# Shaping a minibinder for a Priestia acetyltransferase

The target is a GNAT family acetyltransferase from Priestia.

Target sequence: MKTEVRLLTDEDLKEAAIIYTNVFSARPWNEPWSINTAYARLYDISKTPGYIGIGYFHSENNKLTGFIVGNEEQWANYKTFYVNEICVLSSTQQTGIGTSFYLSLTSYLYKKK

Starting binder: MLKVKVFYFAVMKNKNGNVLYGAVDSLEFEADDSLSTEEIVVESVDKVWKRAIEYIKKNYSDDDIDDGLVMSAKMEIQIIPQ

Folding the sequences together gives this model.
Amino acid sequence: MKTEVRLLTDEDLKEAAIIYTNVFSARPWNEPWSINTAYARLYDISKTPGYIGIGYFHSENNKLTGFIVGNEEQWANYKTFYVNEICVLSSTQQTGIGTSFYLSLTSYLYKKK
Amino acid sequence: MLKVKVFYFAVMKNKNGNVLYGAVDSLEFEADDSLSTEEIVVESVDKVWKRAIEYIKKNYSDDDIDDGLVMSAKMEIQIIPQ
Repeated sequence: MKTEVRLLTDEDLKEAAIIYTNVFSARPWNEPWSINTAYARLYDISKTPGYIGIGYFHSENNKLTGFIVGNEEQWANYKTFYVNEICVLSSTQQTGIGTSFYLSLTSYLYKKK
Repeated sequence: MLKVKVFYFAVMKNKNGNVLYGAVDSLEFEADDSLSTEEIVVESVDKVWKRAIEYIKKNYSDDDIDDGLVMSAKMEIQIIPQ
């Protein structure tokens, strides 16, 4: 299975909120997130100056499988990017697929050809 | 070349919520000047993921490693022209 990497849209944040809720409501975090409060947090991040949101998408069905949200800031003589939230799922979370412990960077590099 | 410095707090857990990697750490690498910020961010996350996987493979059996691995993290990624 191939993973595509692209920038998140506002619509994608709805799907990201589902992932966020599932991840942070479960062990070890056990925080009482709802879809609505997770979306509110991600939306607030998306309105931060310098915002960049990146999504990992399953190529066949366009399902979001991971995301990175944060913001770029100017520092003295270099740029800094702050990752405010990240949830990255194994690319092999499909049932019956053997374990693969890689991010979708290979798919991203293919697109840069 | 750009020098990229990544300072992070990362947790990787399996589908049962068992934390297999948890660290406050840093790494650095060189990146091509032509890469965008988002490309450098993706590469930074990939390198942290790979470090976590290396640790997990050394310390846990295949039975503990499942299809539901999830990494969550906070990071500061410094992108330094040379």

All structures and effects on binding here are computed predictions, not measurements.

## The binder's third strand and nearby loops

What does I65F/M71V do to the starting binder, the first baseline? Binder I65 grazes target F101, and binder M71 pairs backbones with target V88. The candidate ranks far worse. The pairing survives and F65 meets target I97, but binder W49 loses target V88. Disturbed packing may be responsible, through either change.

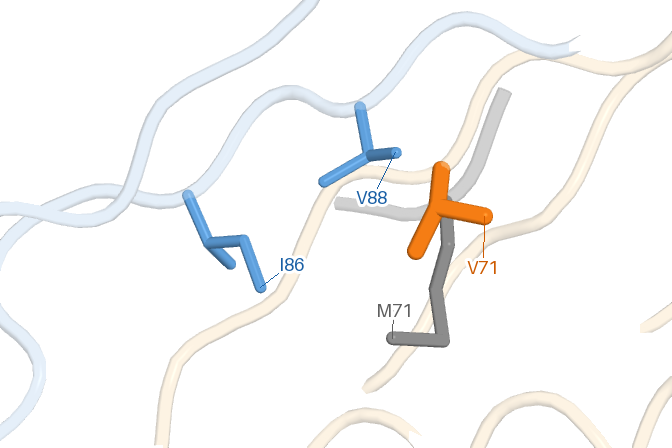
M71V near target I86 and V88, with the old side chain gray, the new one orange and target residues blue. Here and below, any dashes link polar atoms that lie close in one sampled model; some don't hold up in repeat predictions, and the text doesn't count them.

How does K13T/E39I fare? Binder K13 hydrogen-bonds to the backbone of target V23 and R27, while E39 rests against target Y108 and K112. The pair is predicted to be harmless but brings no gain, so the baseline stays. T13 contacts target P28 and I39 skims target Y108, suggesting that the lysine's bonds are dispensable here.

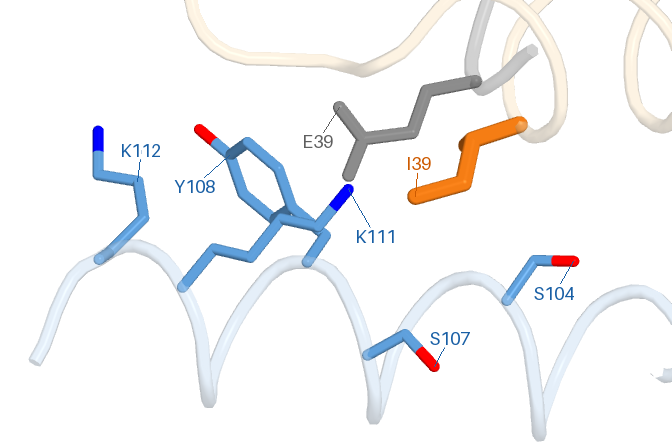
E39I beside target Y108 and K112.

What about L69V/S72T? Binder L69 pairs backbones with target S90 and touches target F101; S72 lies against target F24. This candidate is predicted to bind better and becomes the baseline. V69 adds a backbone hydrogen bond to target S90, and T72 keeps target F24. Both new residues are beta-branched, which may steady the strand.

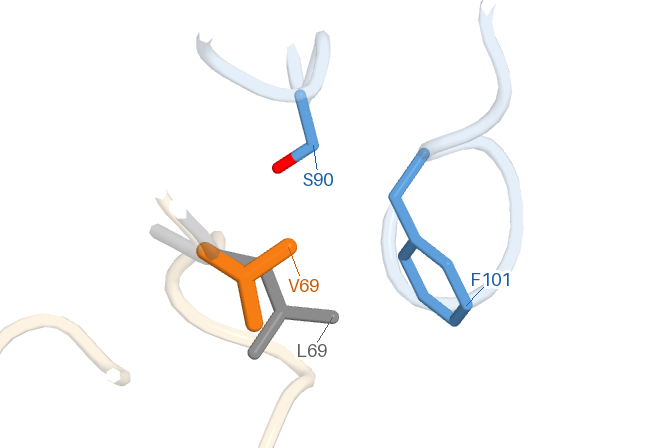
L69V with target S90 and F101.

What follows from E39R/I65V/D66E/K74P? Binder E39 and I65 now lack steady contacts, and D66 grazes target T92. Binder K74, near the positive target R41, forms a salt bridge with target E85 and bonds to target N84's backbone. Predicted binding is weaker. P74 trades those links for target V83, the binder shifts, and its V11 and K13 lose contacts. Proline lacks a backbone NH and may distort the strand.

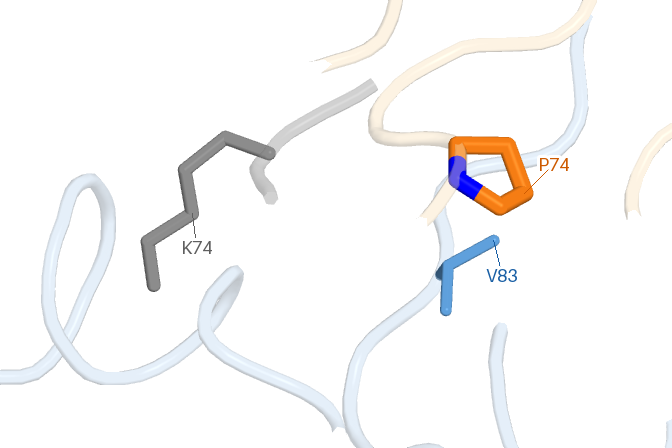
K74P near target V83, with the old binder laid onto the new pose.

## The helix and the flanking strands

How does W49V/T72W compare? Binder W49 sits against target V88, S90 and F101, and T72 against target F24. The candidate is far inferior by the score. The binder moves, leaving V49 just reaching target Y108 and W72 against target W29. Bulk at 72 may force the move, though neither change is tested alone.

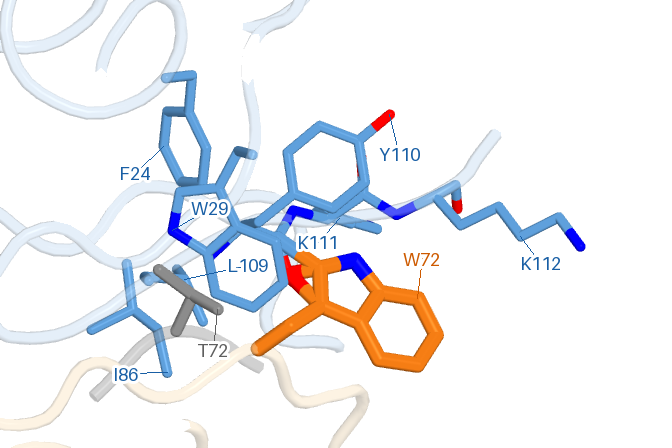
T72W with target F24, W29 and I86.

What happens with E39T/V45R? Binder E39 has no steady partner, while V45 nestles against target I68 and I86. The pair is predicted to be harmful. R45 keeps both contacts and adds target Y56, and T39 reaches target Y108. Placing a charge among isoleucines plausibly costs more than the extra contacts return.

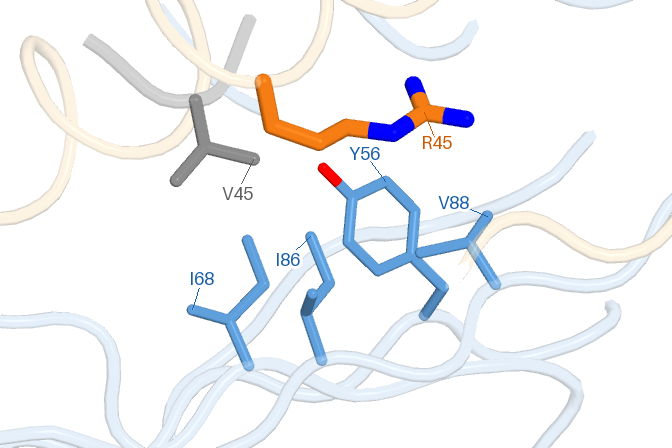
V45R among target Y56, I68, I86 and V88.

Where does K13L/I65V/V69F/I77E land? Binder K13 engages target V23, R27 and P28, and I65 is free. V69 pairs with target S90, while I77 both pairs with and leans on target F81. It ranks worse. L13 keeps only target P28, F69 gains target I97, and E77 stays against target F81. A carboxylate beside that aromatic ring is one likely cost.

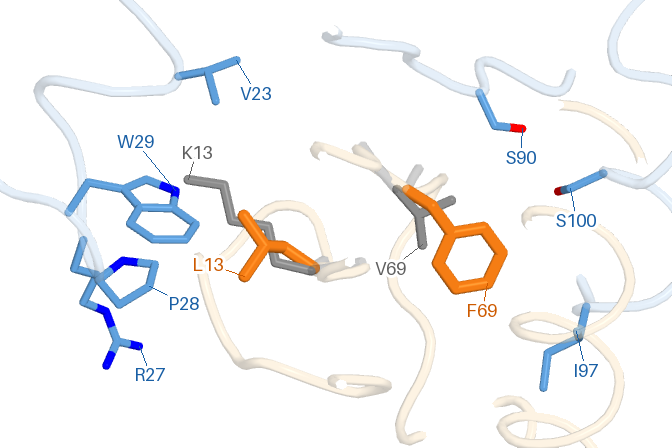
V69F and K13L with target V23, R27, P28, S90 and I97.

What is the effect of G68S/V70N/E76K/P81F? Binder G68 brushes target S90 and T92, V70 contacts target V23 and L89, E76 meets target Y82, and P81 meets target Y78. Predicted binding is far weaker. N70 loses target V23, F81 only grazes target N77 and Y78, and K76 keeps its partner. Polar asparagine may suit the nonpolar patch poorly.

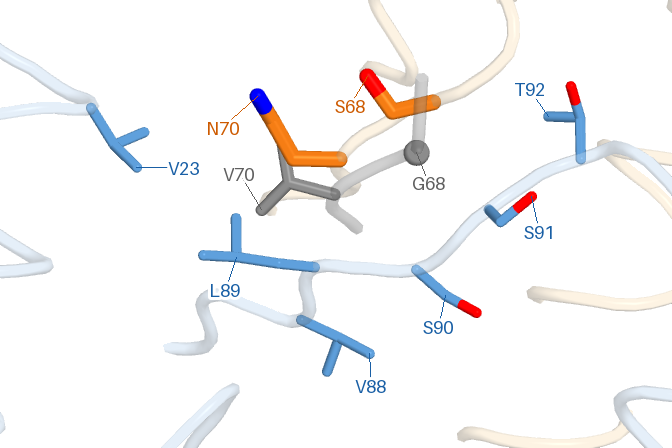
V70N and G68S near target V23, L89, S90 and S91.

How about K13A/V19F/V41A/K74H? Binder K13 bonds to target V23 and R27, V19 touches target P28, V41 sits among target I54, I68 and F81, and K74 bridges to target E85. The candidate is inferior by the score. The salt bridge and K13's bonds disappear, F19 finds no steady partner, and A41 retains only target F81. Several of these losses could contribute.

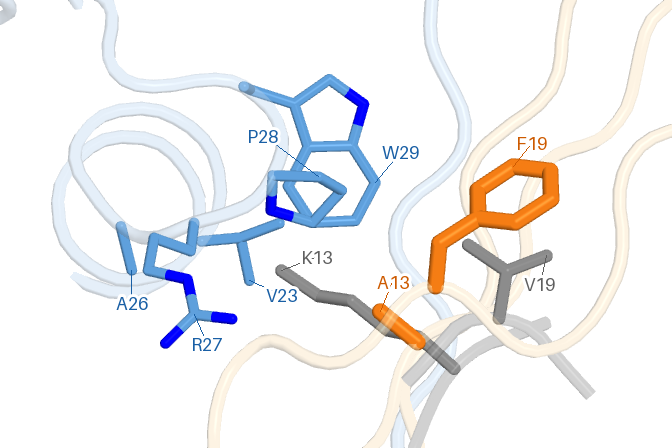
K13A and V19F by target R27, P28 and W29.

What does V41I/V70S bring? Binder V41 contacts target I54, I68 and F81, and V70 contacts target V23 and L89. It is predicted to bind worse. I41 adds target I52, but neighboring binder T37 loses packing against target E72 and F81, and S70 makes only faint contact. Crowding at 41 or lost nonpolar surface at 70 could explain this.

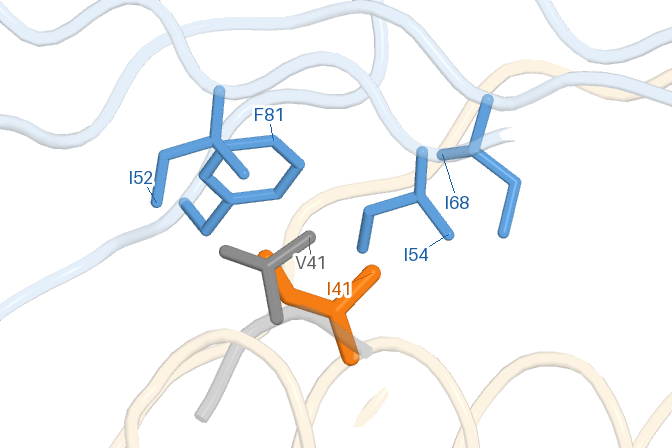
V41I among target I52, I54, I68 and F81.

## The target's strand edge and adjoining loops

How does K13E/D66G/K74Q/I77T perform? Binder K13 bonds to target V23 and R27, D66 skims target T92, K74 links to target N84 and E85, and I77 lies against target F81. It ranks worse. E13 bonds to target W29 instead, and binder G66 and D67 bond to target T92. These gains may not repay the lost salt bridge and the lost packing at 77.

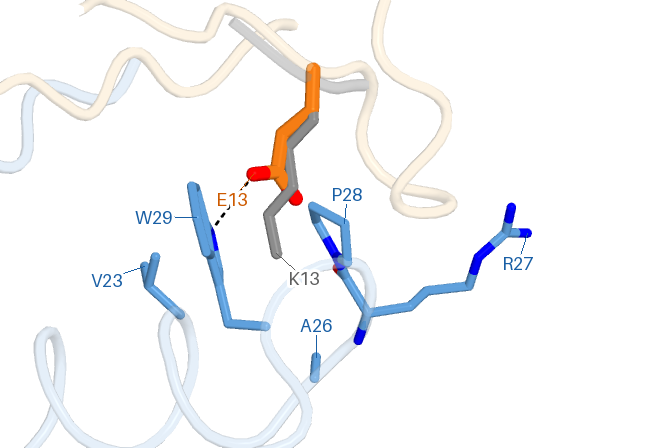
K13E with target V23, R27 and W29.

What comes of E43L/V45I/G68E/V69L? Binder E43 has no steady contact, V45 touches target I68 and I86, G68 grazes target S90 and T92, and V69 bonds to target S90. The set is predicted to be harmful. I45 and L69 keep those partners, although binder V41 loses target I68. The contacts offer no clear explanation.

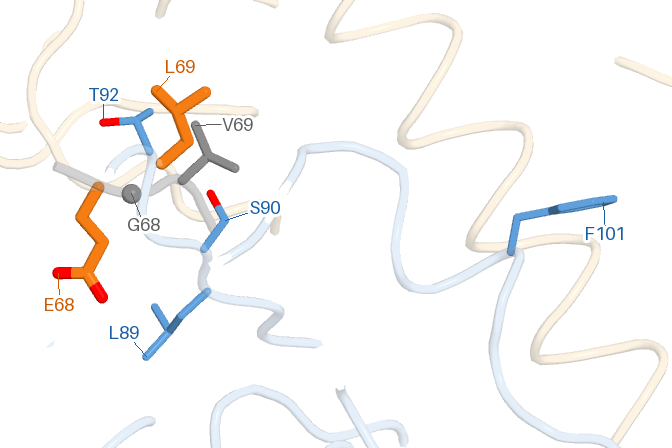
V69L and G68E near target L89, S90, T92 and F101.

How does K15F/N16K/A73G/M75A turn out? Binder K15 is free, N16 brushes target R27, A73 brushes target V83 and I86, and M75 pairs with and rests on target V83. The candidate is superior by the score and becomes the baseline. F15 settles against target L89 and S91, G73 pairs backbones with target I86, and A75 keeps target V83. Binder D67 also gains backbone bonds to target S91 and T92. Smaller side chains may let the strands close up while phenylalanine adds packing.

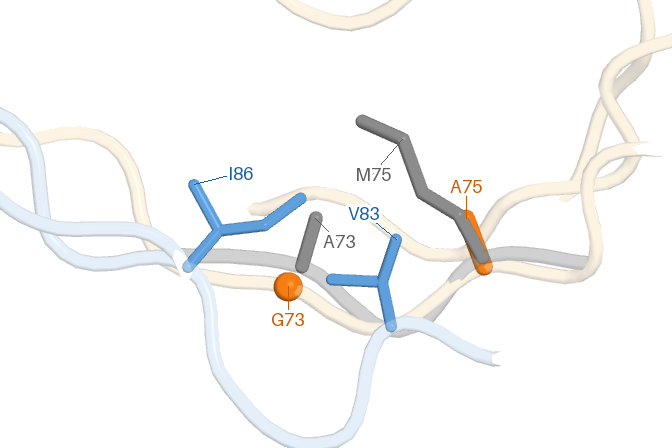
M75A and A73G opposite target V83 and I86.

What about F15T/G17M/K57A/T72W? Binder F15 contacts target L89 and S91, G17 skims target R27 and P28, K57 meets target Y102, and T72 meets target F24. It is predicted to bind far worse. T15 and A57 lose their partners. M17 reaches target A26 and W72 adds target W29, while binder K13, N18 and V19 each lose a contact nearby. The added bulk may crowd this target loop.

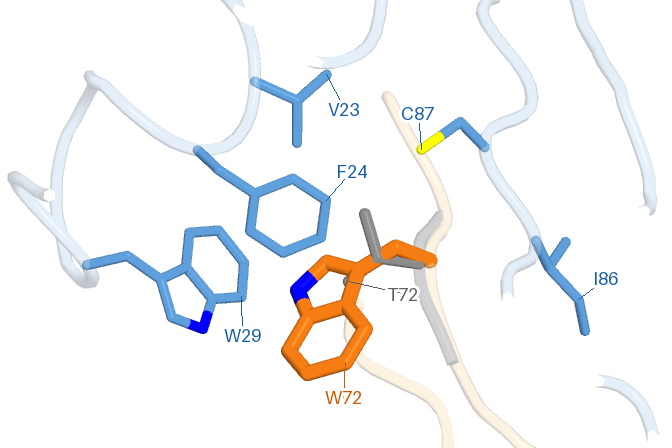
T72W beside target V23, F24 and W29.

What happens with W49N/E76L? Binder W49 lies against target V88, S90 and F101, while E76 grazes target T80 and F81. The candidate ranks about the same, and the baseline is kept. N49 hydrogen-bonds to target S90, L76 contacts target T80, and binder F15 picks up target L105 and Y108. These contacts may offset the missing tryptophan.

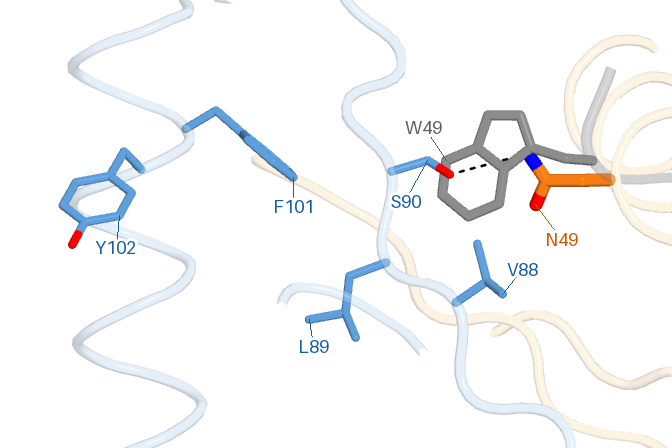
W49N with target V88, S90 and F101.

Where does D67H/G68V/K74N/Q78Y stand? Binder D67's backbone bonds to target S91 and T92, which G68 brushes. K74 links to target N84 and E85, and Q78 touches target Y78. Predicted binding is weaker. V68 meets target S91 and the new tyrosine adds target W75 and T80, but the bonds from 67 and 74 vanish. The extra packing apparently cannot replace them.

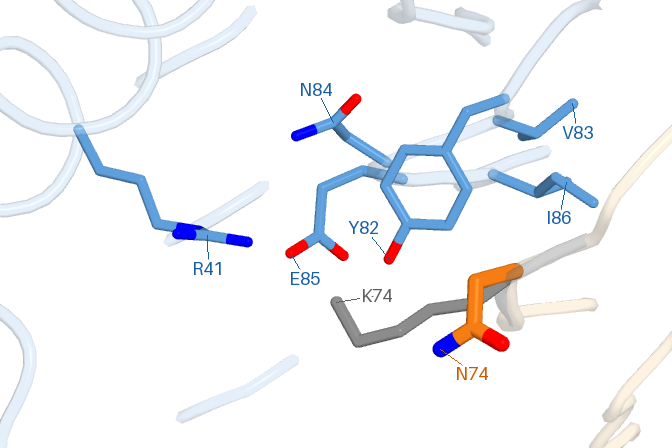
K74N near target R41, N84 and E85.

What does restoring four starting residues with F15K/V69L/G73A/A75M do? Binder F15 rests on target L89 and S91, while V69, G73 and A75 pair with target S90, I86 and V83, respectively. The candidate ranks worse. K15 only grazes target T92 and A73 loses its pairing, supporting the inference that these contacts contributed to the earlier gain.

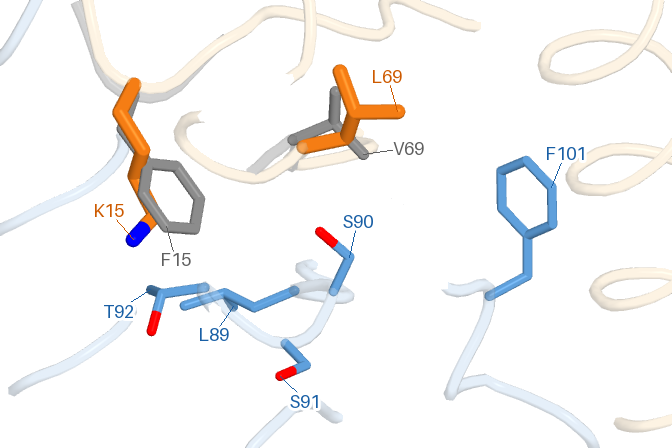
V69L and F15K with target L89, S90, S91 and F101.

How does G17W/E38Y/E39W/K57Q fare? Binder G17 skims target R27 and P28, E38 contacts target L7 and I54, E39 grazes target Y108, and K57 meets target Y102. It is far inferior by the score. The binder cannot be placed reliably, so its new contacts are unknown. Three added aromatics may simply be too bulky.

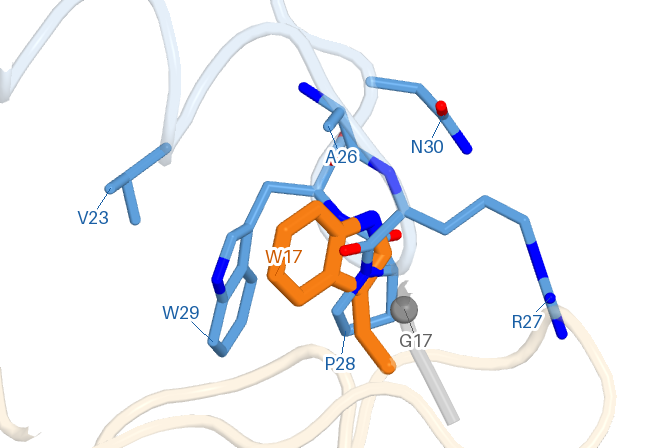
G17W near target R27, P28 and W29, with the candidate laid onto the baseline's pose.

## The whole interface

The best design carries K15F/N16K/L69V/S72T/A73G/M75A. It ranks far better than the start, and its interface is predicted with confidence.

Final binder: MLKVKVFYFAVMKNFKGNVLYGAVDSLEFEADDSLSTEEIVVESVDKVWKRAIEYIKKNYSDDDIDDGVVMTGKAEIQIIPQ

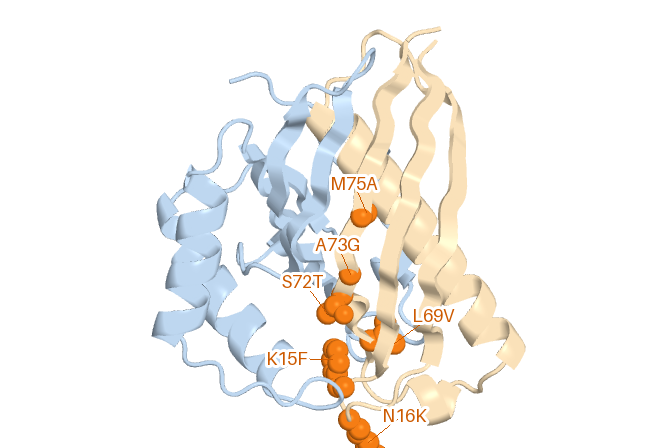
The final complex, with the target pale blue, the binder pale orange and side chains that differ from the start as orange spheres.

The predictions favor a binder strand, positions 69 to 79, paired along the target's edge from K79 to S90. They prefer compact side chains there: beta-branched at 69 and 72, glycine at 73 and alanine at 75. Nonpolar binder V41, V45, V70 and I77 cover hydrophobic target patches, F15 adds packing on target L89, and K74 supplies a salt bridge to target E85. Binder positions 13 and 49 are more flexible, tolerating threonine and asparagine, respectively, in the combinations tried.

The predictions disfavor charge at binder positions 45 and 77, polar residues at 70, bulk at 17 and 72, and replacing K74. Because every candidate combines changes, each of these preferences is an inference.